A binder for this site had to solve two chemical problems at once: covering exposed hydrophobic side chains on helices and a strand, and accommodating the lysines, acidic residues and backbone groups around them, which are costly to take out of water without a partner. The target was a dinitrogenase iron-molybdenum cofactor biosynthesis domain-containing protein from Bacteroidota, and the binder was a nanobody. All structures and effects on binding described here came from a prediction model, and none was measured in a laboratory.

Target sequence: MTKVAIPIEKDCLSTHFGLCSHYVVFTIEKSKVVEKVKVKPDFTAIEEFPQWLIGMGVTDVVTYKINPVLIPEFIKSKINVFVGTNQIAPDLLVADYINGKLKSNEEILNS

Starting nanobody: QVQLQESGGGLVQAGGSLRLSCAASGNPHINYNRGWYRQAPGKEREFVAAIAYVGYAAYADSVKGRFTISRDNAKNTVYLQMNSLKPEDTAVYYCASYRGSYWGQGTQVTVSS

The predicted pose of the binder on its target:
Amino acid sequence: MTKVAIPIEKDCLSTHFGLCSHYVVFTIEKSKVVEKVKVKPDFTAIEEFPQWLIGMGVTDVVTYKINPVLIPEFIKSKINVFVGTNQIAPDLLVADYINGKLKSNEEILNS
Amino acid sequence: QVQLQESGGGLVQAGGSLRLSCAASGNPHINYNRGWYRQAPGKEREFVAAIAYVGYAAYADSVKGRFTISRDNAKNTVYLQMNSLKPEDTAVYYCASYRGSYWGQGTQVTVSS
Repeated sequence: MTKVAIPIEKDCLSTHFGLCSHYVVFTIEKSKVVEKVKVKPDFTAIEEFPQWLIGMGVTDVVTYKINPVLIPEFIKSKINVFVGTNQIAPDLLVADYINGKLKSNEEILNS
Repeated sequence: QVQLQESGGGLVQAGGSLRLSCAASGNPHINYNRGWYRQAPGKEREFVAAIAYVGYAAYADSVKGRFTISRDNAKNTVYLQMNSLKPEDTAVYYCASYRGSYWGQGTQVTVSS
């Protein structure tokens, strides 16, 4: 089972993971979206994100920018991370994910 | 269907080095995390290292500073450089893709004292 979390601001992909109004989590089975839920964390500390995502069964994060400290923690938690994707509506991002067309752009991550 | 093929295992003396490779074929989603796990006889399979498409990596504490994971996205290949090998590193090493939890066949690494 695949669960994709996307940070949202103004109905599109947020510029920064962790600095957004909320998250949308899509559940995908057999290449189809079977559930879409809106969630918001009840914490502020960046260190809480890996456990929060694990608790929801999230397998993938799609974001534009992200504090790179989180990337190794997501890897250890068996969470894929896509970075620098287009800042469009989350339904369009998930369609690209399902069709194997979603691509990260590492140039968005700075040192 | 993704197929993963490991190579580079073998017998080496303690303190030595080996470089493992894992090529992916079929329909790989190259943007997925790729990694290495290992299993010693009588033990559970354990995480060794994994790397995201964007080049950030994570390591098990037992291998930090000795092992380095890298990837060549153009070749859909992941490498594990293992330096300063110890007898406790002896195991079958499996490469993995996070998409669908695919595993390779495994390659034996044996470190003699």

Numbering runs sequentially along each chain, without an antibody scheme. Each round edited the working design, the best nanobody found up to that point.

Round 1 made His29Asn in CDR1, where the histidine lay against target Gly100. Predicted affinity hardly moved, and the edit was not kept. The asparagine found no lasting partner, which suggested that the histidine's contact was worth little.

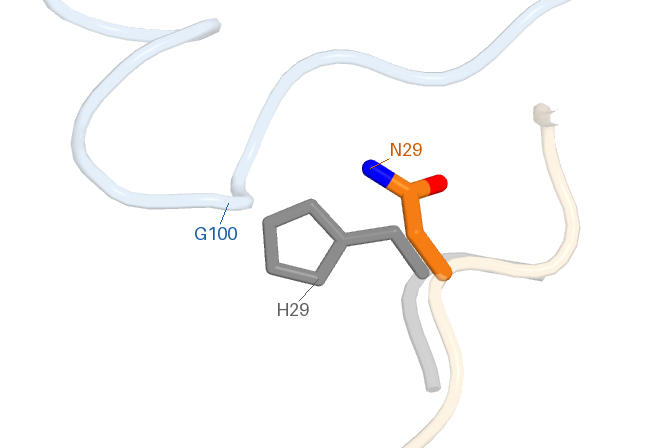
His29Asn beside target Gly100, with the old side chain in gray, the new one in orange and the target in blue. Here and below, any dashes link polar atoms that lie close in one sampled model; the text follows the consensus of the predictions, so the two can differ.

Round 2 combined Ile51Tyr and Tyr98Lys. Ile51 only grazed target Ile75, while Tyr98, in CDR3, hydrogen-bonded to that residue's backbone and rested on target Lys78 and Asn80. Predicted affinity fell sharply, and no reliable binding arrangement emerged. Replacing a ring with a positive charge beside a target lysine was a plausible cause, though the edits could not be separated.

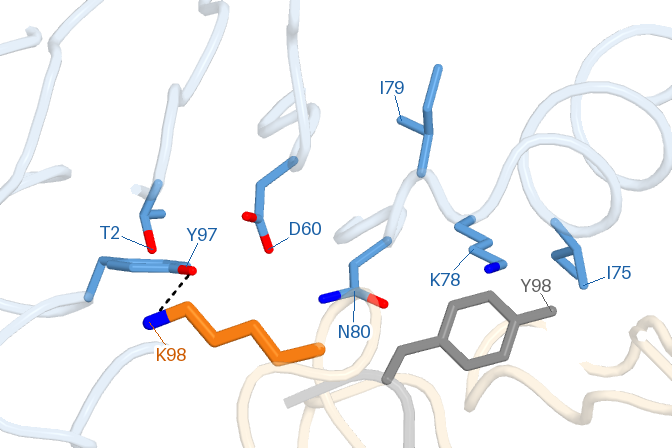
Tyr98Lys among target residues including Ile75, Lys78 and Asn80.

Round 3 paired Tyr32Trp with Tyr53Val. Tyr32 touched target Asn80, Phe82 and Tyr97, hydrogen-bonding to the last, and Tyr53 met target Ser104. The result was a large fall in predicted affinity. The nanobody could not be placed with confidence; tryptophan may have been too bulky, but either edit could have contributed.

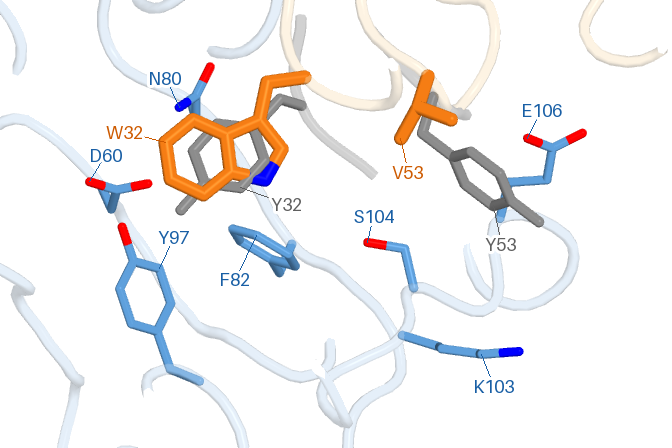
Tyr32Trp and Tyr53Val with target residues including Asn80, Phe82, Tyr97 and Ser104.

Round 4 tried Ile51Leu alone, at the CDR2 position that grazed target Ile75. Predicted affinity fell steeply, leaving the pose uncertain. So faint a contact did not explain so large a loss.

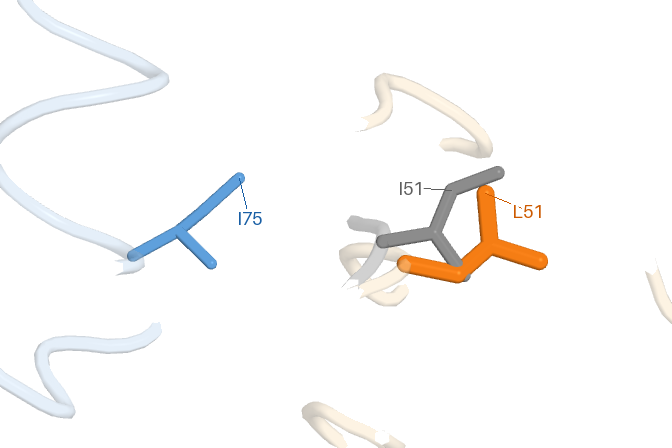
Ile51Leu beside target Ile75.

Round 5 made Asn33Thr and Tyr53Ala. Asn33 hydrogen-bonded to target Asn80 and the backbone of target Ile79, and Tyr53 lay on target Ser104. Predicted affinity rose markedly, and both edits entered the working design.

Thr33 gave up the bond to target Ile79 but kept those to Asn80 and packed against Ile75, while Ala53 just reached target Glu106. Framework residues joined in, binder Phe47 meeting target Ile75 and Lys76 and binder Trp103 meeting target Lys78, although binder Asn31 lost its bonds to the target backbone. Threonine offers both a hydroxyl and a methyl group, which may have suited this boundary between polar and hydrophobic surface, but its own share of the gain was unknown.

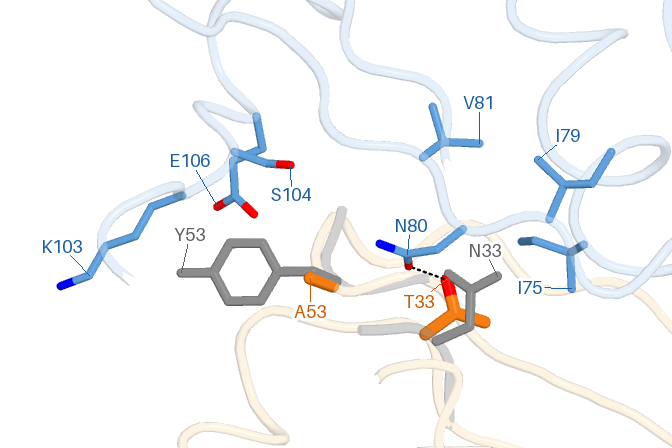
Asn33Thr and Tyr53Ala with target residues including Ile75, Ile79, Asn80, Ser104 and Glu106.

Round 6 introduced Tyr56Ile in CDR2, where the ring spanned target Pro68, Ile71 and Leu109. Predicted affinity rose, and the edit was carried forward. Ile56 settled on target Ile71 and Pro72, so a compact, branched hydrocarbon probably fitted this nonpolar stretch of helix better than a broad ring with a polar tip.

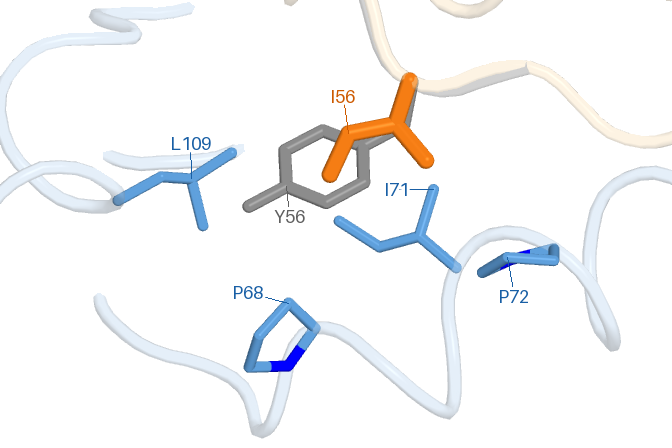
Tyr56Ile with target Pro68, Ile71, Pro72 and Leu109.

Round 7 made Ser101Asp in CDR3, where the serine brushed target Lys78. A steep fall in predicted affinity followed, even though the aspartate formed a salt bridge with that lysine. The contacts did not account for the loss, though an ion pair need not repay the cost of shedding water.

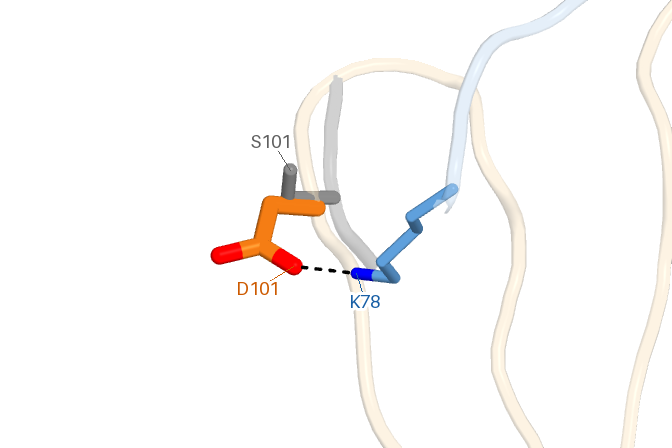
Ser101Asp beside target Lys78.

Round 8 tested Ala53Tyr, restoring the original residue where alanine skimmed target Glu106. Predicted affinity fell a long way. The tyrosine regained its contact with target Ser104, so the small residue evidently mattered more than that contact, perhaps by letting its neighbors seat better.

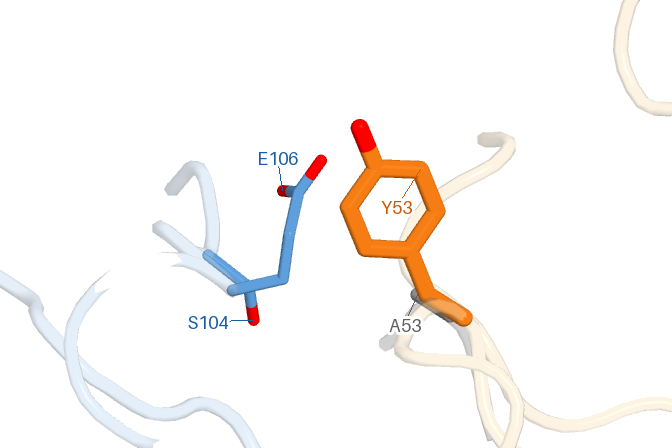
Ala53Tyr with target Ser104 and Glu106.

Round 9 combined Asn31Glu and Arg99Asp. Asn31 leaned on target Lys103, and Arg99 had no persistent contact. Predicted affinity fell heavily. Glu31 added contact with target Phe82 and hydrogen bonds to target Ser104, but binder Tyr98 left target Ile75 and bonded to target Asp60. Disturbing that tyrosine may have outweighed the gains.

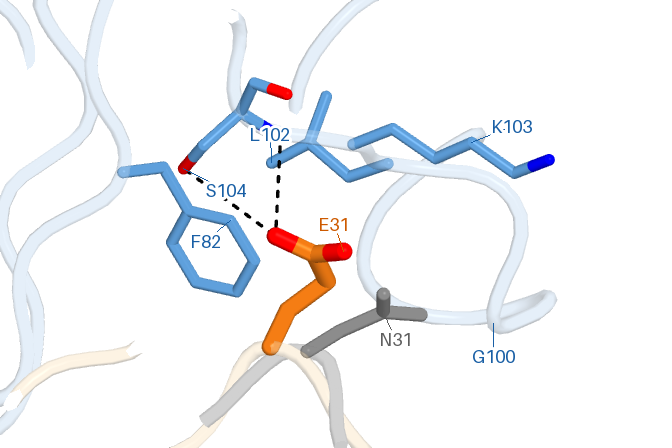
Asn31Glu with target residues including Phe82, Lys103 and Ser104.

Round 10 made Ile30Ser and Ile51Leu, at positions that had no steady hold on the target in the working design. Predicted affinity stayed about level, and neither edit was kept. Leu51 grazed target Ile75, and binder Ala52 packed against it. The contrast with round 4 suggested that the cost of this leucine depended on the surrounding sequence.

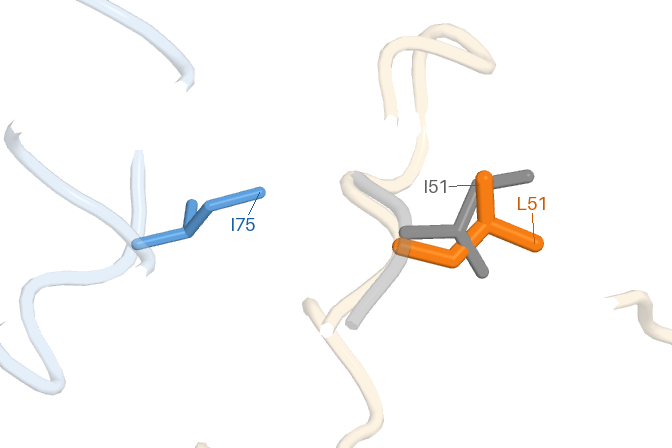
Ile51Leu next to target Ile75.

Round 11 tried Ala58Val, where alanine nestled among target Pro72, Ile75 and Lys76. Predicted affinity fell sharply. Valine touched the same residues, and binder Lys64 no longer sat near the like charge of target Lys76, which should have helped. The likeliest reading was that this spot had room for little more than a methyl group.

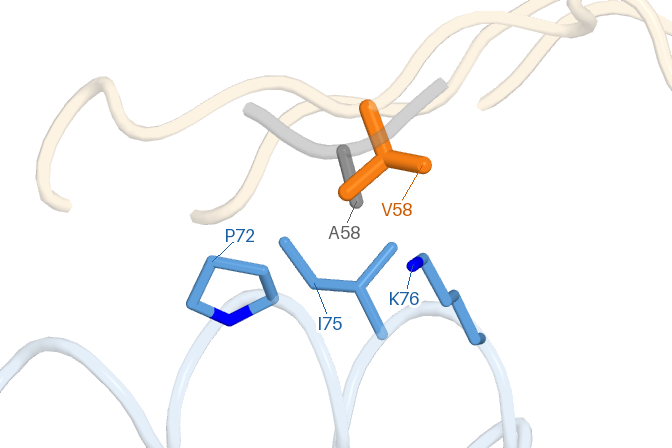
Ala58Val with target Pro72, Ile75 and Lys76.

Round 12 paired Asn31Glu with Gly100Ile. Asn31 touched target Lys103, while the binder's glycine had no regular partner. Predicted affinity fell. Glu31 again reached target Phe82 and Ser104, and binder Arg99 formed a salt bridge with target Asp60, but Ile100 found no lasting contact and binder Trp103 lost target Lys78. New polar contacts may have been a poor exchange for that packing.

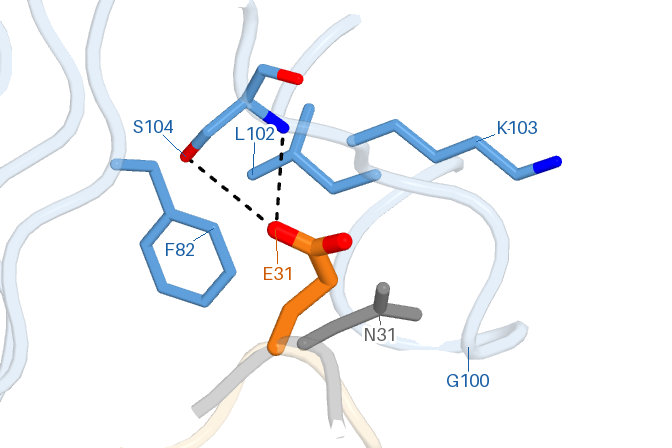
Asn31Glu near target Phe82, Gly100, Leu102, Lys103 and Ser104.

Round 13 made Ala52Phe and Ile56Leu. Ala52 lightly touched target Ile71 and Ile75, and Ile56 sat on target Ile71 and Pro72. The fall in predicted affinity was large. Phe52 packed against target Ile75, but the nanobody shifted, Leu56 made only glancing contacts, and binder Thr33 lost target Ile75 and its backbone bond to target Asn80. The added ring may have wedged the surfaces apart, although the leucine could also have contributed.

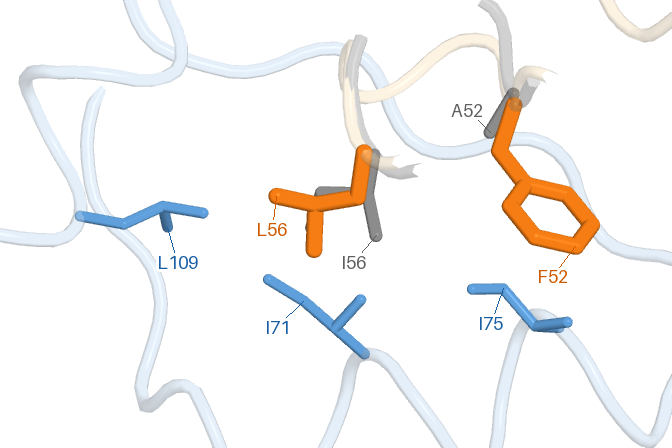
Ile56Leu and Ala52Phe with target Ile71, Ile75 and Leu109, the old binder laid onto the new pose.

Round 14 combined Asn31Thr and Tyr32His. Asn31 rested on target Lys103, and Tyr32 on target Asn80 and Phe82. Predicted affinity fell greatly, with no dependable pose to inspect. Together with round 3, this hinted that position 32 needed tyrosine's size and shape, though it was never edited alone.

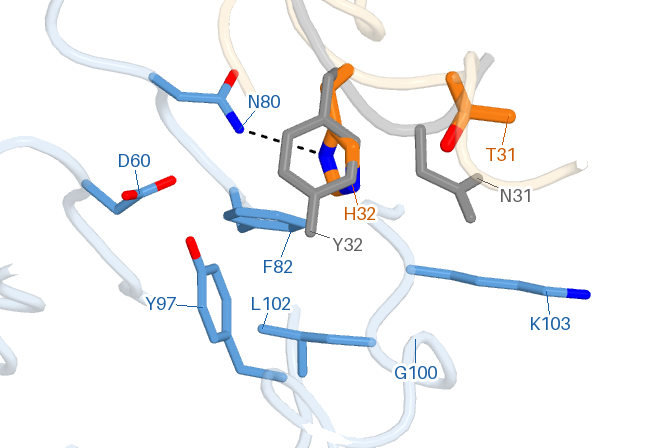
Tyr32His and Asn31Thr with target residues including Asn80, Phe82 and Lys103.

Round 15 joined His29Asn to Asn31Glu. His29 by now had no stable contact, and Asn31 still met target Lys103. Predicted affinity was essentially unchanged, so the working design stood. Asn29 brushed target Gly100, and Glu31 added target Phe82 and a bond to the backbone of target Ser104. The glutamate thus seemed tolerable, casting suspicion on its partner edits in rounds 9 and 12.

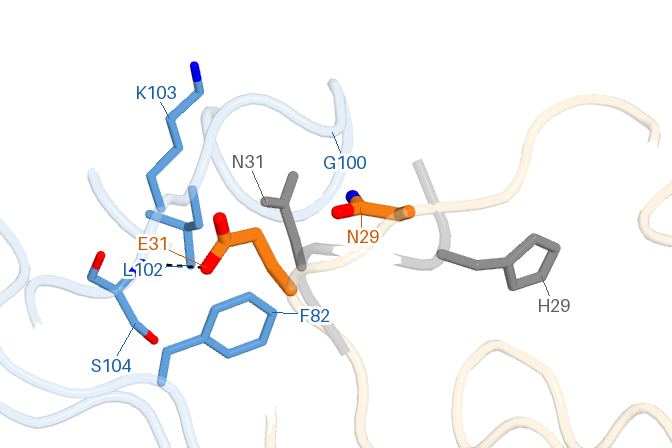
Asn31Glu and His29Asn with target residues including Phe82, Gly100, Lys103 and Ser104.

Round 16 made Val54Pro and Tyr98His. Val54 lay against target Glu106 and Leu109, while Tyr98 covered target Ile75, Lys78, Ile79 and Asn80 and bonded to the Ile75 backbone. Predicted affinity fell steeply, and the complex could not be modelled with confidence. Proline may have distorted CDR2, or histidine may have lacked tyrosine's reach.

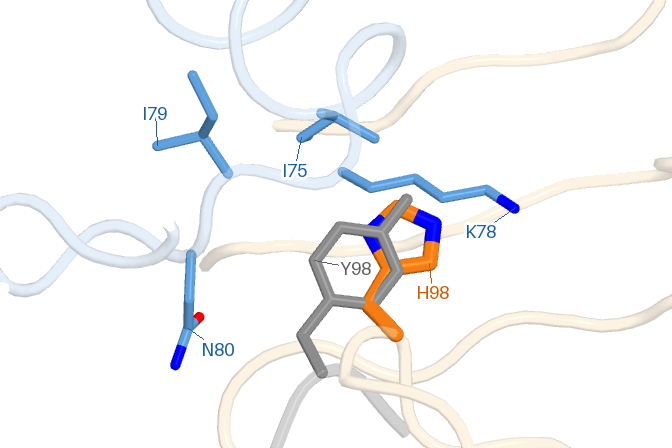
Tyr98His with target Ile75, Lys78, Ile79 and Asn80.

Round 17 paired Ser97Trp with Tyr98His, replacing the same tyrosine and a serine that skimmed target Lys78. Again predicted affinity fell sharply. Trp97 gained no steady partner, and His98 made only a hydrogen bond to target Asn80. Loss of the tyrosine's broad packing was a likely cause, though the tryptophan's effect was not separated from it.

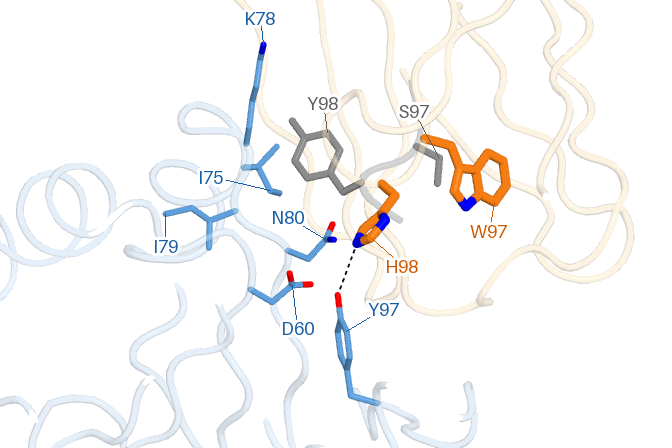
Tyr98His and Ser97Trp with target residues including Ile75, Lys78 and Asn80.

Round 18 combined Pro28Ile and Ser101Asp. Pro28 grazed target Gly100, and Ser101 grazed target Lys78. Predicted affinity rose, and both edits were kept. Ile28 packed against the glycine, and Asp101 formed its salt bridge with the lysine. Only Pro28Ile distinguished this design from that of round 7, so it made the difference, perhaps by covering exposed backbone or relaxing CDR1. Whether the aspartate helped alongside it remained unknown.

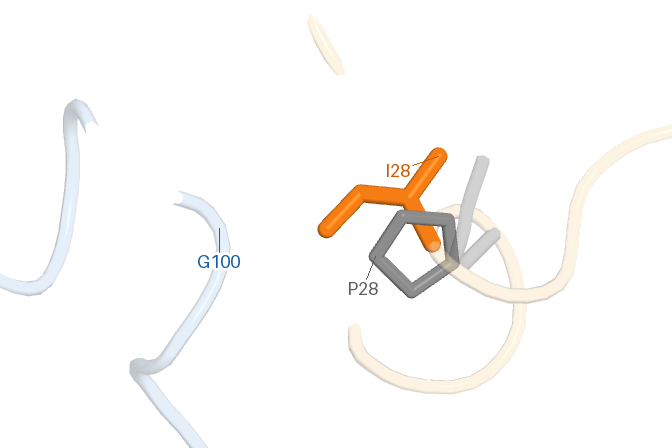
Pro28Ile beside target Gly100.

This was the best design overall, carrying Pro28Ile, Asn33Thr, Tyr53Ala, Tyr56Ile and Ser101Asp, with predicted affinity far above that of the start.

Final nanobody: QVQLQESGGGLVQAGGSLRLSCAASGNIHINYTRGWYRQAPGKEREFVAAIAAVGIAAYADSVKGRFTISRDNAKNTVYLQMNSLKPEDTAVYYCASYRGDYWGQGTQVTVSS

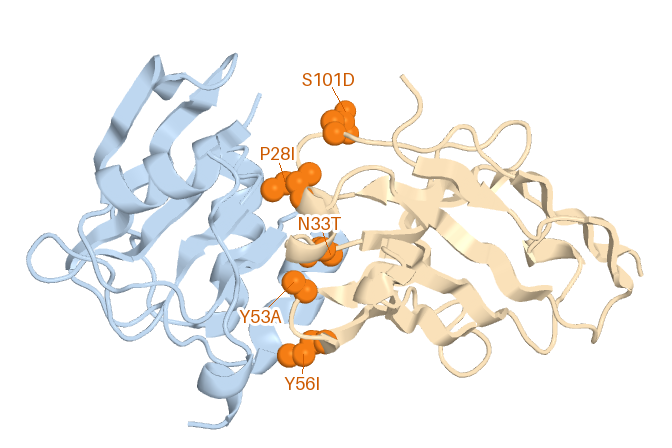
The final complex, with the target in pale blue, the binder in pale orange and the side chains that differ from the start as orange spheres.

The predictions favored a binder that met the target helix from Ile71 to Lys76 with compact nonpolar side chains: isoleucine at binder position 56 and alanine at 50 and 58. Binder Thr33 and Tyr98 linked target Ile75 to Asn80 through a mixture of packing and hydrogen bonds, while binder Tyr32 covered target Phe82 and binder Val54 covered target Leu109. Around these, the favored design had a small residue at 53, isoleucine at 28, and the framework rings Phe47 and Trp103 against target lysines.

The predictions disfavored extra bulk at binder positions 53 and 58, and possibly 52, and every design that replaced Tyr32 or Tyr98 fared much worse. Added salt bridges and hydrogen bonds were no assurance of higher predicted affinity; close fit over the hydrophobic surface appeared to be the better guide.